Designing a nanobody against TrbM

The target is TrbM, a protein from Gammaproteobacteria, and the sequence used here may represent a single domain of it. The site is made up of helical surfaces and two neighboring loops, one small and rich in glycine, the other carrying acidic side chains.

Target sequence: MKKTLLSTAFLCITASVSVPAQADNACKVVICLFGKMTGTSGGAGCHSAEKQFFSLNAFKKREHFNPAKTFALRQAFLGECIEADPATVSQVLSQFGRIRG

The binder is a nanobody of 116 residues, with three variable loops (CDR1, CDR2 and CDR3) on a supporting framework.

Starting binder sequence: EVQLVESGGGQVETGGSLRLSCQASGSTDSIAFEAWFRQRPGKEREFVATIFVGNGITTYGSSVKGRFTISRDNAKSTVYLQMNSLKPEDTAVYYCYAFSAGGDSWGQGTQVTVSS

This is the structural model for those sequences.
Amino acid sequence: MKKTLLSTAFLCITASVSVPAQADNACKVVICLFGKMTGTSGGAGCHSAEKQFFSLNAFKKREHFNPAKTFALRQAFLGECIEADPATVSQVLSQFGRIRG
Amino acid sequence: EVQLVESGGGQVETGGSLRLSCQASGSTDSIAFEAWFRQRPGKEREFVATIFVGNGITTYGSSVKGRFTISRDNAKSTVYLQMNSLKPEDTAVYYCYAFSAGGDSWGQGTQVTVSS
């Protein structure tokens, strides 16, 4: 007698605890770079945010700097700022997105 | 060190207006910019608006642009957020933020509730 209906394969591989995105930090970088673009000093406090942005560099084979991929990396990083104005981000990227850091 | 105290939160009907205030105290002479962030229920904290202390240049979050206005009274070290045409999705805790030579400072937050 008896029907055994219990076949449950739970594929519980990863409780990926998402490390919270550094959204506030990305917003600070957007703001600091916007200030730099408009000639507004963010003071010494913005130096670390600027360094973080300009440290994003992409290279082709033989370590040739790749401006297009660098722009894409920086665009993705600034996009982590939740609700950032797309026009502000676009202006920052237009001026700073392709410059080797 | 900079301390920030928000005020002006409350409940308002859809289409209404509120004005938030944030008083800064302490080492306010080193503030480079001030901003508002908000955290909506179940969401990550998000950008709302910023103002540069030195030249008054502003920028706004994409969902609030055209409805919200940030301003600063330099003599009082006070930043304001005028919120017009409020929608239920504007319901959040609003945080004042200041970035200075000493680093980041956050207010305790003020609740804004927009009812239908």

Residues are numbered sequentially along each chain, without an antibody numbering scheme. Every structure and binding outcome described here is computed rather than measured.

In the starting model, the binder's variable loops cover a stretch of the target from K28 to C46, while its framework meets target D24, C27 and the acidic loop around E83. Each variant is made from the working design, meaning the best design so far, and is compared with it.

Answer with up, down, or flat: how does T to K at position 59 affect predicted binding?

Result: Down, by a large margin. Binder T59, in CDR2, rests against target F34 and hydrogen bonds to target T88. With lysine, no reliable bound arrangement emerges. A long, charged side chain probably fits poorly where a compact threonine serves both a nonpolar and a polar neighbor, and T59 stays.

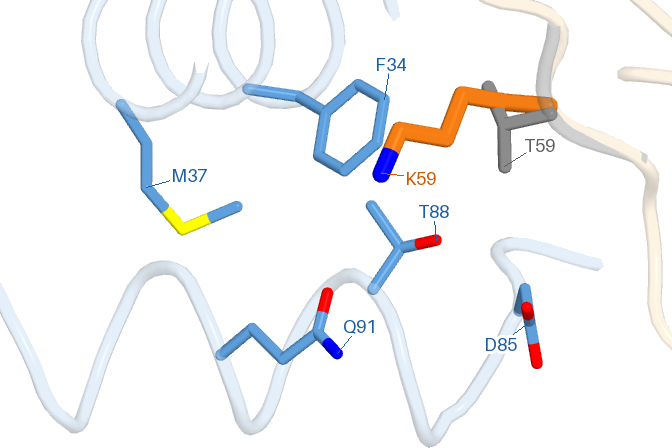
T to K at position 59, overlaid on the earlier pose near target F34 and T88, with the old side chain gray, the new one orange and target residues blue. Here and below, any dashes link polar atoms that lie close in one sampled model; the description keeps to bonds found in a majority of the models.

Judge the variant with Y to R at position 97: does predicted binding drop?

Result: Yes, it drops sharply. Binder Y97, in CDR3, only grazes target K28, yet the arginine variant cannot be placed on the target with confidence. So light a contact explains little, although a new positive charge beside that lysine may be unfavorable. The edit is discarded.

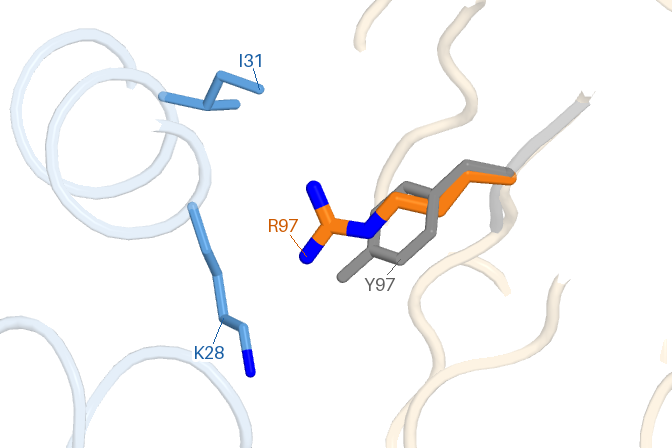
Y to R at position 97, overlaid on the earlier pose beside target K28 and I31.

What is the expected affinity change for F to V at position 52 together with Y to W at position 97?

Result: A large decrease. Binder F52, in CDR2, lies against target I31, G35 and T40, whereas valine meets F34 and T40. The new tryptophan reaches target K28 and I31. Nearby, binder F33 gains contacts, while binder A32 and N55 lose their packing against target G42 and T40, respectively. The loops appear to settle differently, but neither edit can be blamed alone, and neither is kept.

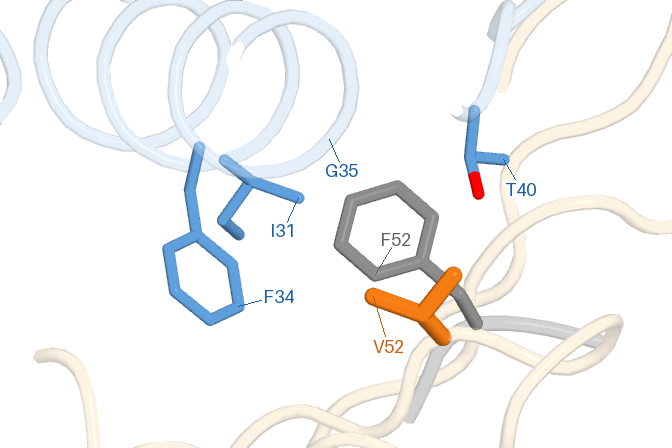
F to V at position 52, with target I31, F34, G35 and T40.

True or false: relative to the working design, A to S at position 32 plus F to N at position 52 is predicted to favor binding.

Result: False; the pair is predicted to disfavor binding strongly. Binder A32, in CDR1, originally touches target G42, and binder F52 spans target I31, G35 and T40. The variant has no dependable docked structure. Asparagine may be too short to replace the ring's contacts, but this comparison cannot separate the edits, and the pair is rejected.

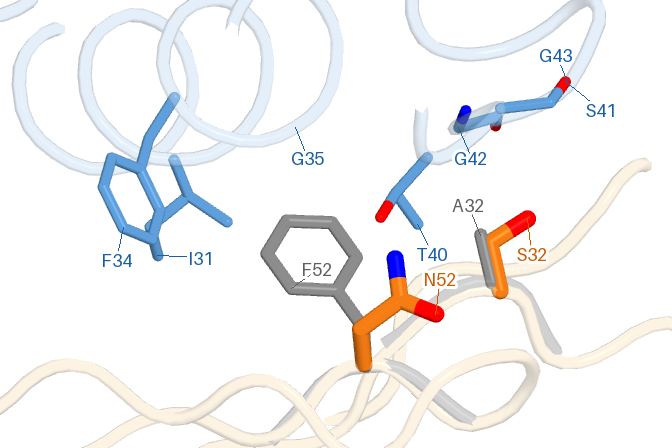
F to N at position 52 and A to S at position 32, overlaid on the earlier pose near target I31, G35, T40 and G42.

Is F to R at position 99 predicted to be a gain-of-affinity edit?

Result: No, it greatly reduces predicted affinity. Binder F99, in CDR3, sits against target K28, G45 and C46, and arginine leaves the binder's placement uncertain. A plausible reason is that this patch suits a nonpolar side chain, while arginine brings positive charge close to target K28. The working design is unchanged.

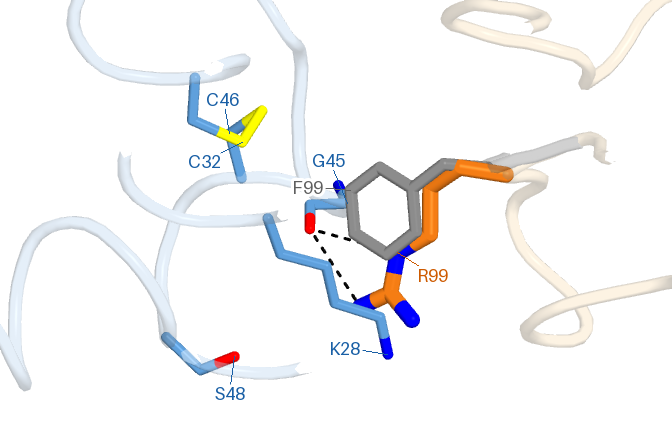
F to R at position 99, with target K28, C32, G45 and C46.

Up, down, or flat: how does F to L at position 33 affect modelled binding?

Result: Down, steeply. Binder F33, in CDR1, contacts target I31, and the leucine variant yields no trustworthy complex. Leucine is also hydrophobic, so the original contact does not explain a loss this large. F33 is retained.

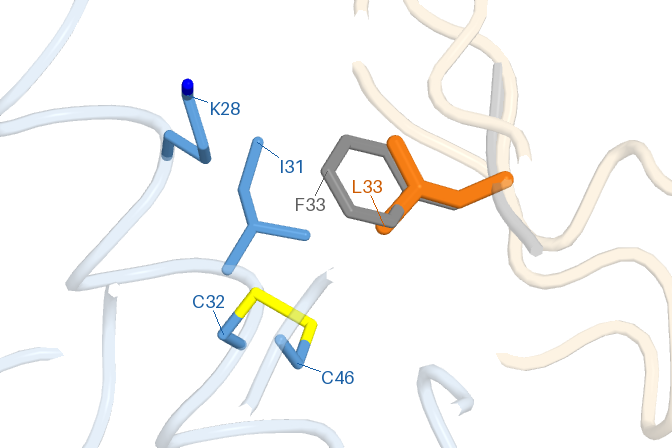
F to L at position 33, overlaid on the earlier pose near target I31, C32 and C46.

Judge the variant combining F to Y at position 33 with D to N at position 104: does predicted binding drop?

Result: Yes, it drops a long way. Tyrosine adds a hydroxyl to the ring beside target I31, while asparagine removes the charge that lets binder D104, in CDR3, form a salt bridge with target K28. Either could be costly, and there is no reliable model of the new contacts. Both edits are set aside.

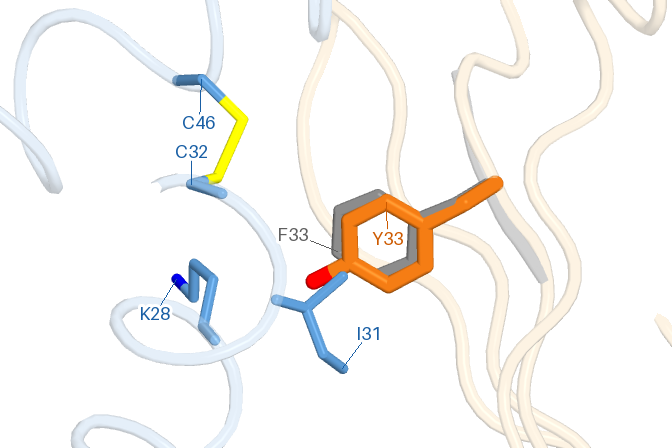
F to Y at position 33, overlaid on the earlier pose with target K28, I31, C32 and C46.

What is the expected affinity change for F to W at position 99?

Result: A large decrease. Phenylalanine fits against target K28, G45 and C46, but with tryptophan the binder finds no convincing position. The larger ring system may be too bulky for this patch, and it is not adopted.

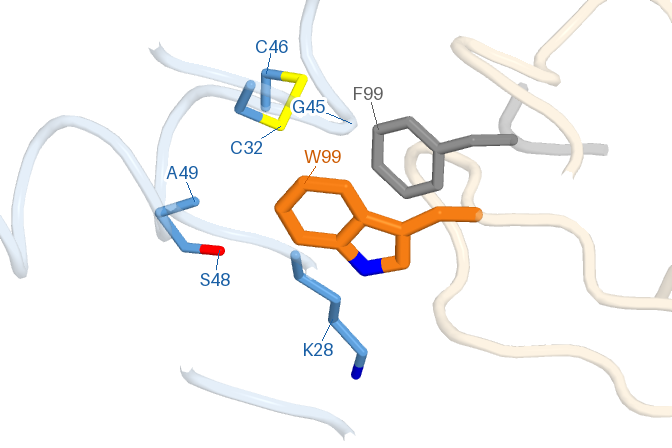
F to W at position 99, with target K28, G45, C46 and S48.

True or false: A to S at position 32 plus N to Q at position 55 is expected to favor binding.

Result: True; predicted binding improves. Serine keeps alanine's contact with target G42 and adds a hydrogen bond to its backbone. In CDR2, binder Q55 still touches target T40, though it lacks the hydrogen bond that N55 made there. These contacts do not establish which edit matters more. Both enter the working design.

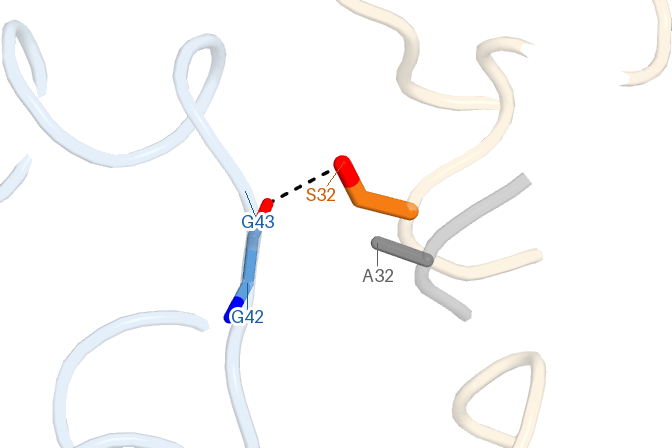
A to S at position 32, beside target G42 and G43.

Is S to T at position 32, combined with F to W at position 99, a predicted gain in affinity?

Result: No, computed affinity falls greatly. Threonine preserves serine's packing and backbone hydrogen bond at target G42. Tryptophan still meets target K28 and G45 and adds a hydrogen bond to the G45 backbone, but loses C46, while binder Y97 now leans on target K28. Its earlier showing makes tryptophan the likelier cause, and an added hydrogen bond evidently guarantees no gain. Neither edit is kept.

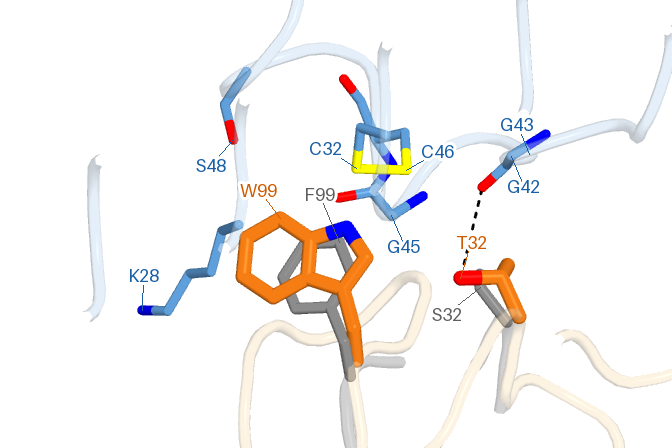
F to W at position 99 and S to T at position 32, with target K28, G42, G45 and C46.

Answer with up, down, or flat: how does F to I at position 99 affect predicted binding?

Result: Up. Isoleucine keeps the contacts with target K28 and G45 and gives up the one with C46. Elsewhere, binder I57 now touches target T38, and binder D104 packs against target K28. A smaller nonpolar side chain may let the surrounding interface seat more closely, which also fits the poor results with arginine and tryptophan. I99 joins the working design.

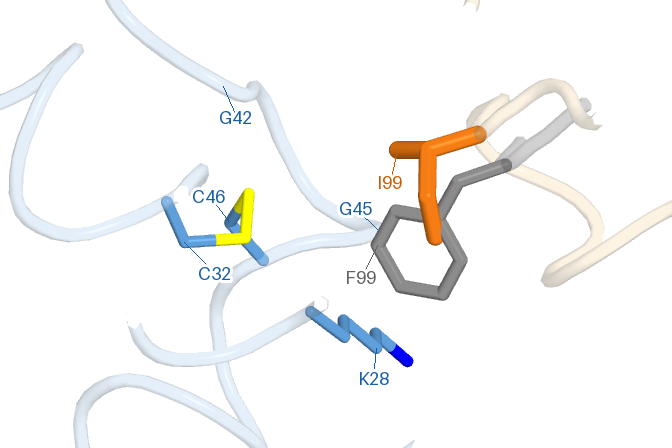
F to I at position 99, with target K28, G45 and C46.

Judge the variant with D to N at position 104 alone: does modelled binding drop?

Result: Yes, it drops severely. Binder D104 both lies against target K28 and forms a salt bridge with it, and the asparagine variant cannot be docked with confidence. Since the two side chains are nearly the same size, the lost negative charge is the probable cause. D104 stays.

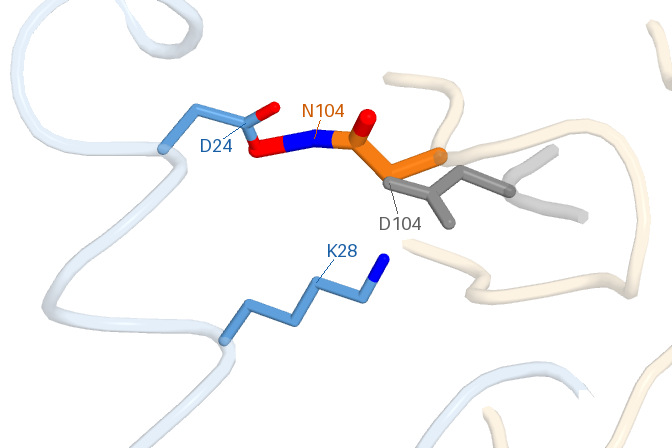
D to N at position 104, with target D24 and K28.

What is the expected affinity change for S to A at position 32?

Result: None to speak of. Alanine loses the hydrogen bond to the backbone of target G42 but still touches that residue. The bond therefore seems to contribute little, suggesting that glutamine at binder position 55 supplied the earlier paired gain. The working design keeps S32.

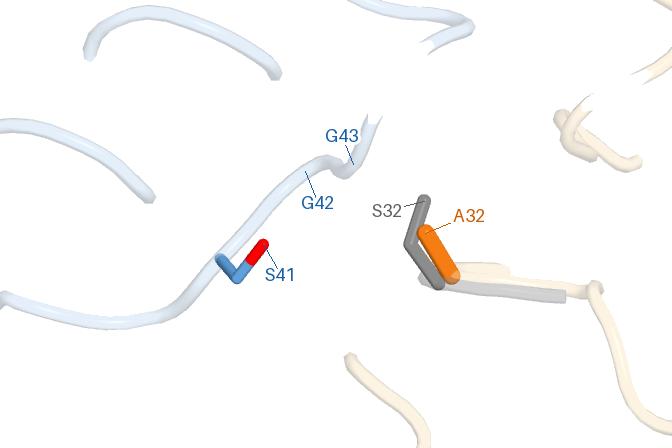
S to A at position 32, beside target S41, G42 and G43.

True or false: F to P at position 33 plus T to V at position 58 is predicted to favor binding.

Result: False; predicted binding is about the same. Binder F33 touches target I31 and C32 in the working design, and proline keeps only I31. Position 58, in CDR2, merely brushes target F34 with either side chain. Binder S32 loses its hold on target G42, while binder F37 gains target I31 and binder I99 gains target C46. These shifts may offset one another, though they do not explain why proline is tolerated here when leucine earlier was not. Neither edit is carried forward.

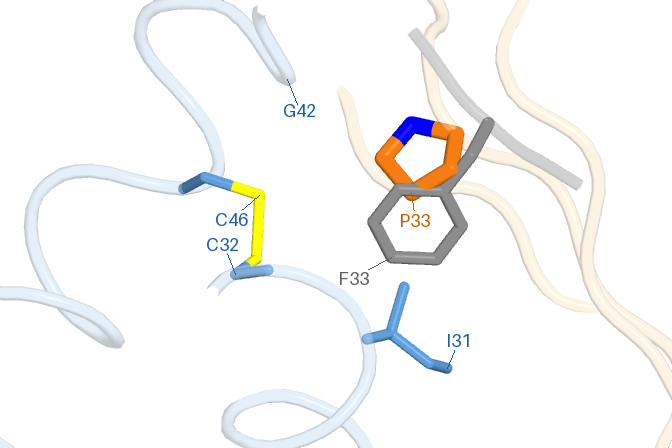
F to P at position 33, with target I31, C32, G42 and C46.

Is T to V at position 50 expected to be a gain-of-affinity edit?

Result: No, predicted affinity is essentially unchanged. Both side chains at this CDR2 position rest on target I31. Binder F52 picks up target F34, and binder I57 loses target T38. Valine resembles threonine in shape, so the hydroxyl appears dispensable here. T50 remains.

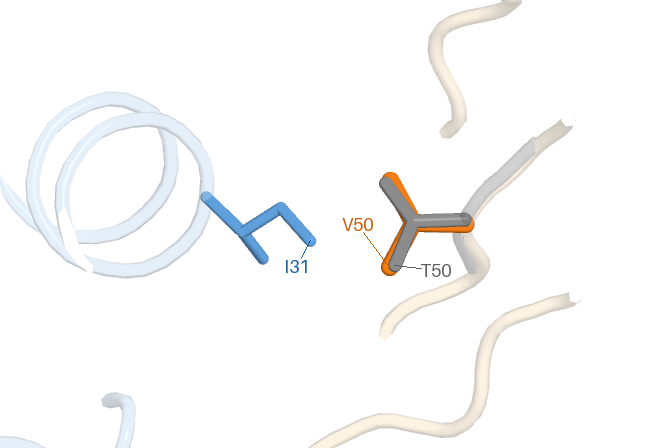
T to V at position 50, beside target I31.

Up, down, or flat: how does F to W at position 52 affect computed binding?

Result: Down. Tryptophan keeps the contacts with target I31, G35 and T40 and adds F34. Binder F33 gains target C46, but the framework residue F47 loses its contact with target I31. The extra bulk may disturb neighboring packing more than it helps, and the edit is dropped.

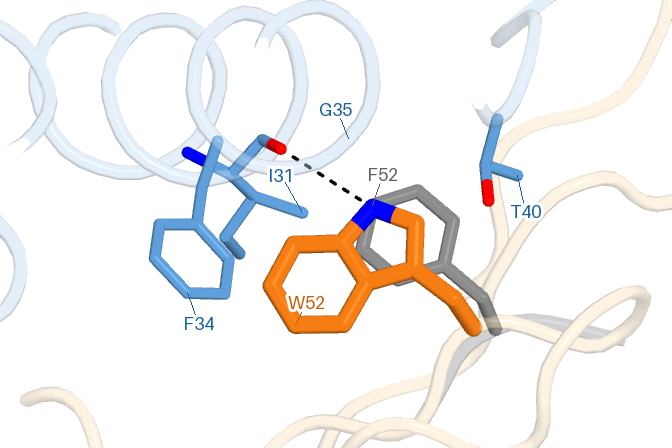
F to W at position 52, with target I31, F34, G35 and T40.

Judge the variant with F to Q at position 52: does predicted binding drop?

Result: No, it climbs. Glutamine gives up target I31 and G35, stays against T40, and hydrogen bonds to both T38 and T40. Binder F33 spreads onto target G35 and T40, binder S32 leaves target G42 to bond with the backbone of S41, and binder F47 loses target I31. That last loss also occurred with tryptophan, so it is unlikely to decide either outcome. Glutamine probably has the reach and polarity to pair with the target's threonines, whereas valine and asparagine, each tried only alongside another edit, are shorter. Q52 enters the working design.

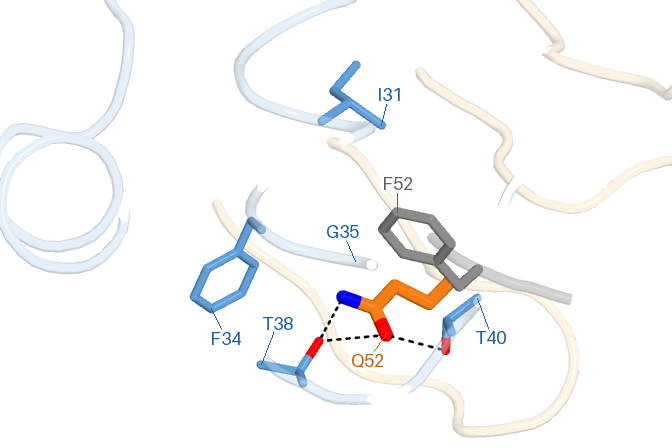
F to Q at position 52, with target I31, G35, T38 and T40.

This working design is the best overall, and it is predicted to bind far better than the starting nanobody. It carries A to S at position 32, F to Q at position 52, N to Q at position 55 and F to I at position 99.

Final binder sequence: EVQLVESGGGQVETGGSLRLSCQASGSTDSISFEAWFRQRPGKEREFVATIQVGQGITTYGSSVKGRFTISRDNAKSTVYLQMNSLKPEDTAVYYCYAISAGGDSWGQGTQVTVSS

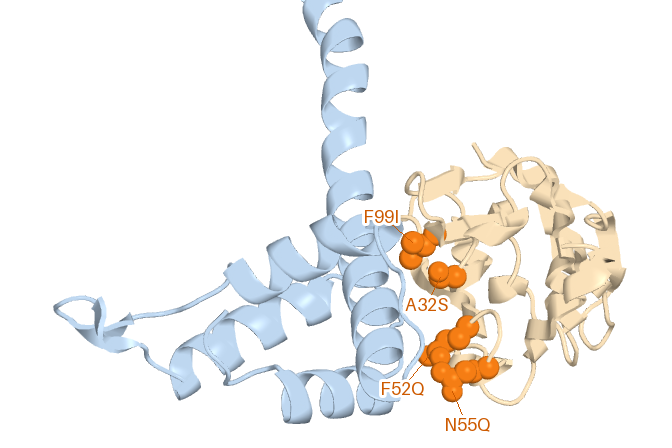
The whole final complex, with the target pale blue, the binder pale orange and the side chains that differ from the start shown as orange spheres.

Along the target's glycine-rich loop and the helix end before it, the predictions favor polar side chains with enough reach. In the final model, binder Q52 hydrogen bonds to target T38 and T40, and binder Q55 to target T40 and the backbone of T38 and G39. Around target K28, they favor a negative charge at binder position 104 and a compact hydrophobic residue, isoleucine, at position 99.

The nonpolar surface around target I31 and F34 is covered by binder F33, T50 and T59. Valine does about as well at position 50, as does alanine at position 32, while phenylalanine is the safest choice at 33 because its replacements behave unevenly. The framework supplies salt bridges from binder R45 to target D24 and from binder K65 to target D85, plus hydrogen bonds from binder F47, S62 and S63 to target I82 and E83, although no variant tests these.

The predictions argue against positive charge at binder positions 59, 97 and 99, tryptophan at 52 or 99, leucine at 33, and loss of the charge at 104. At this site they favor side chains matched to their neighbors in size, polarity and charge over those that simply cover more surface.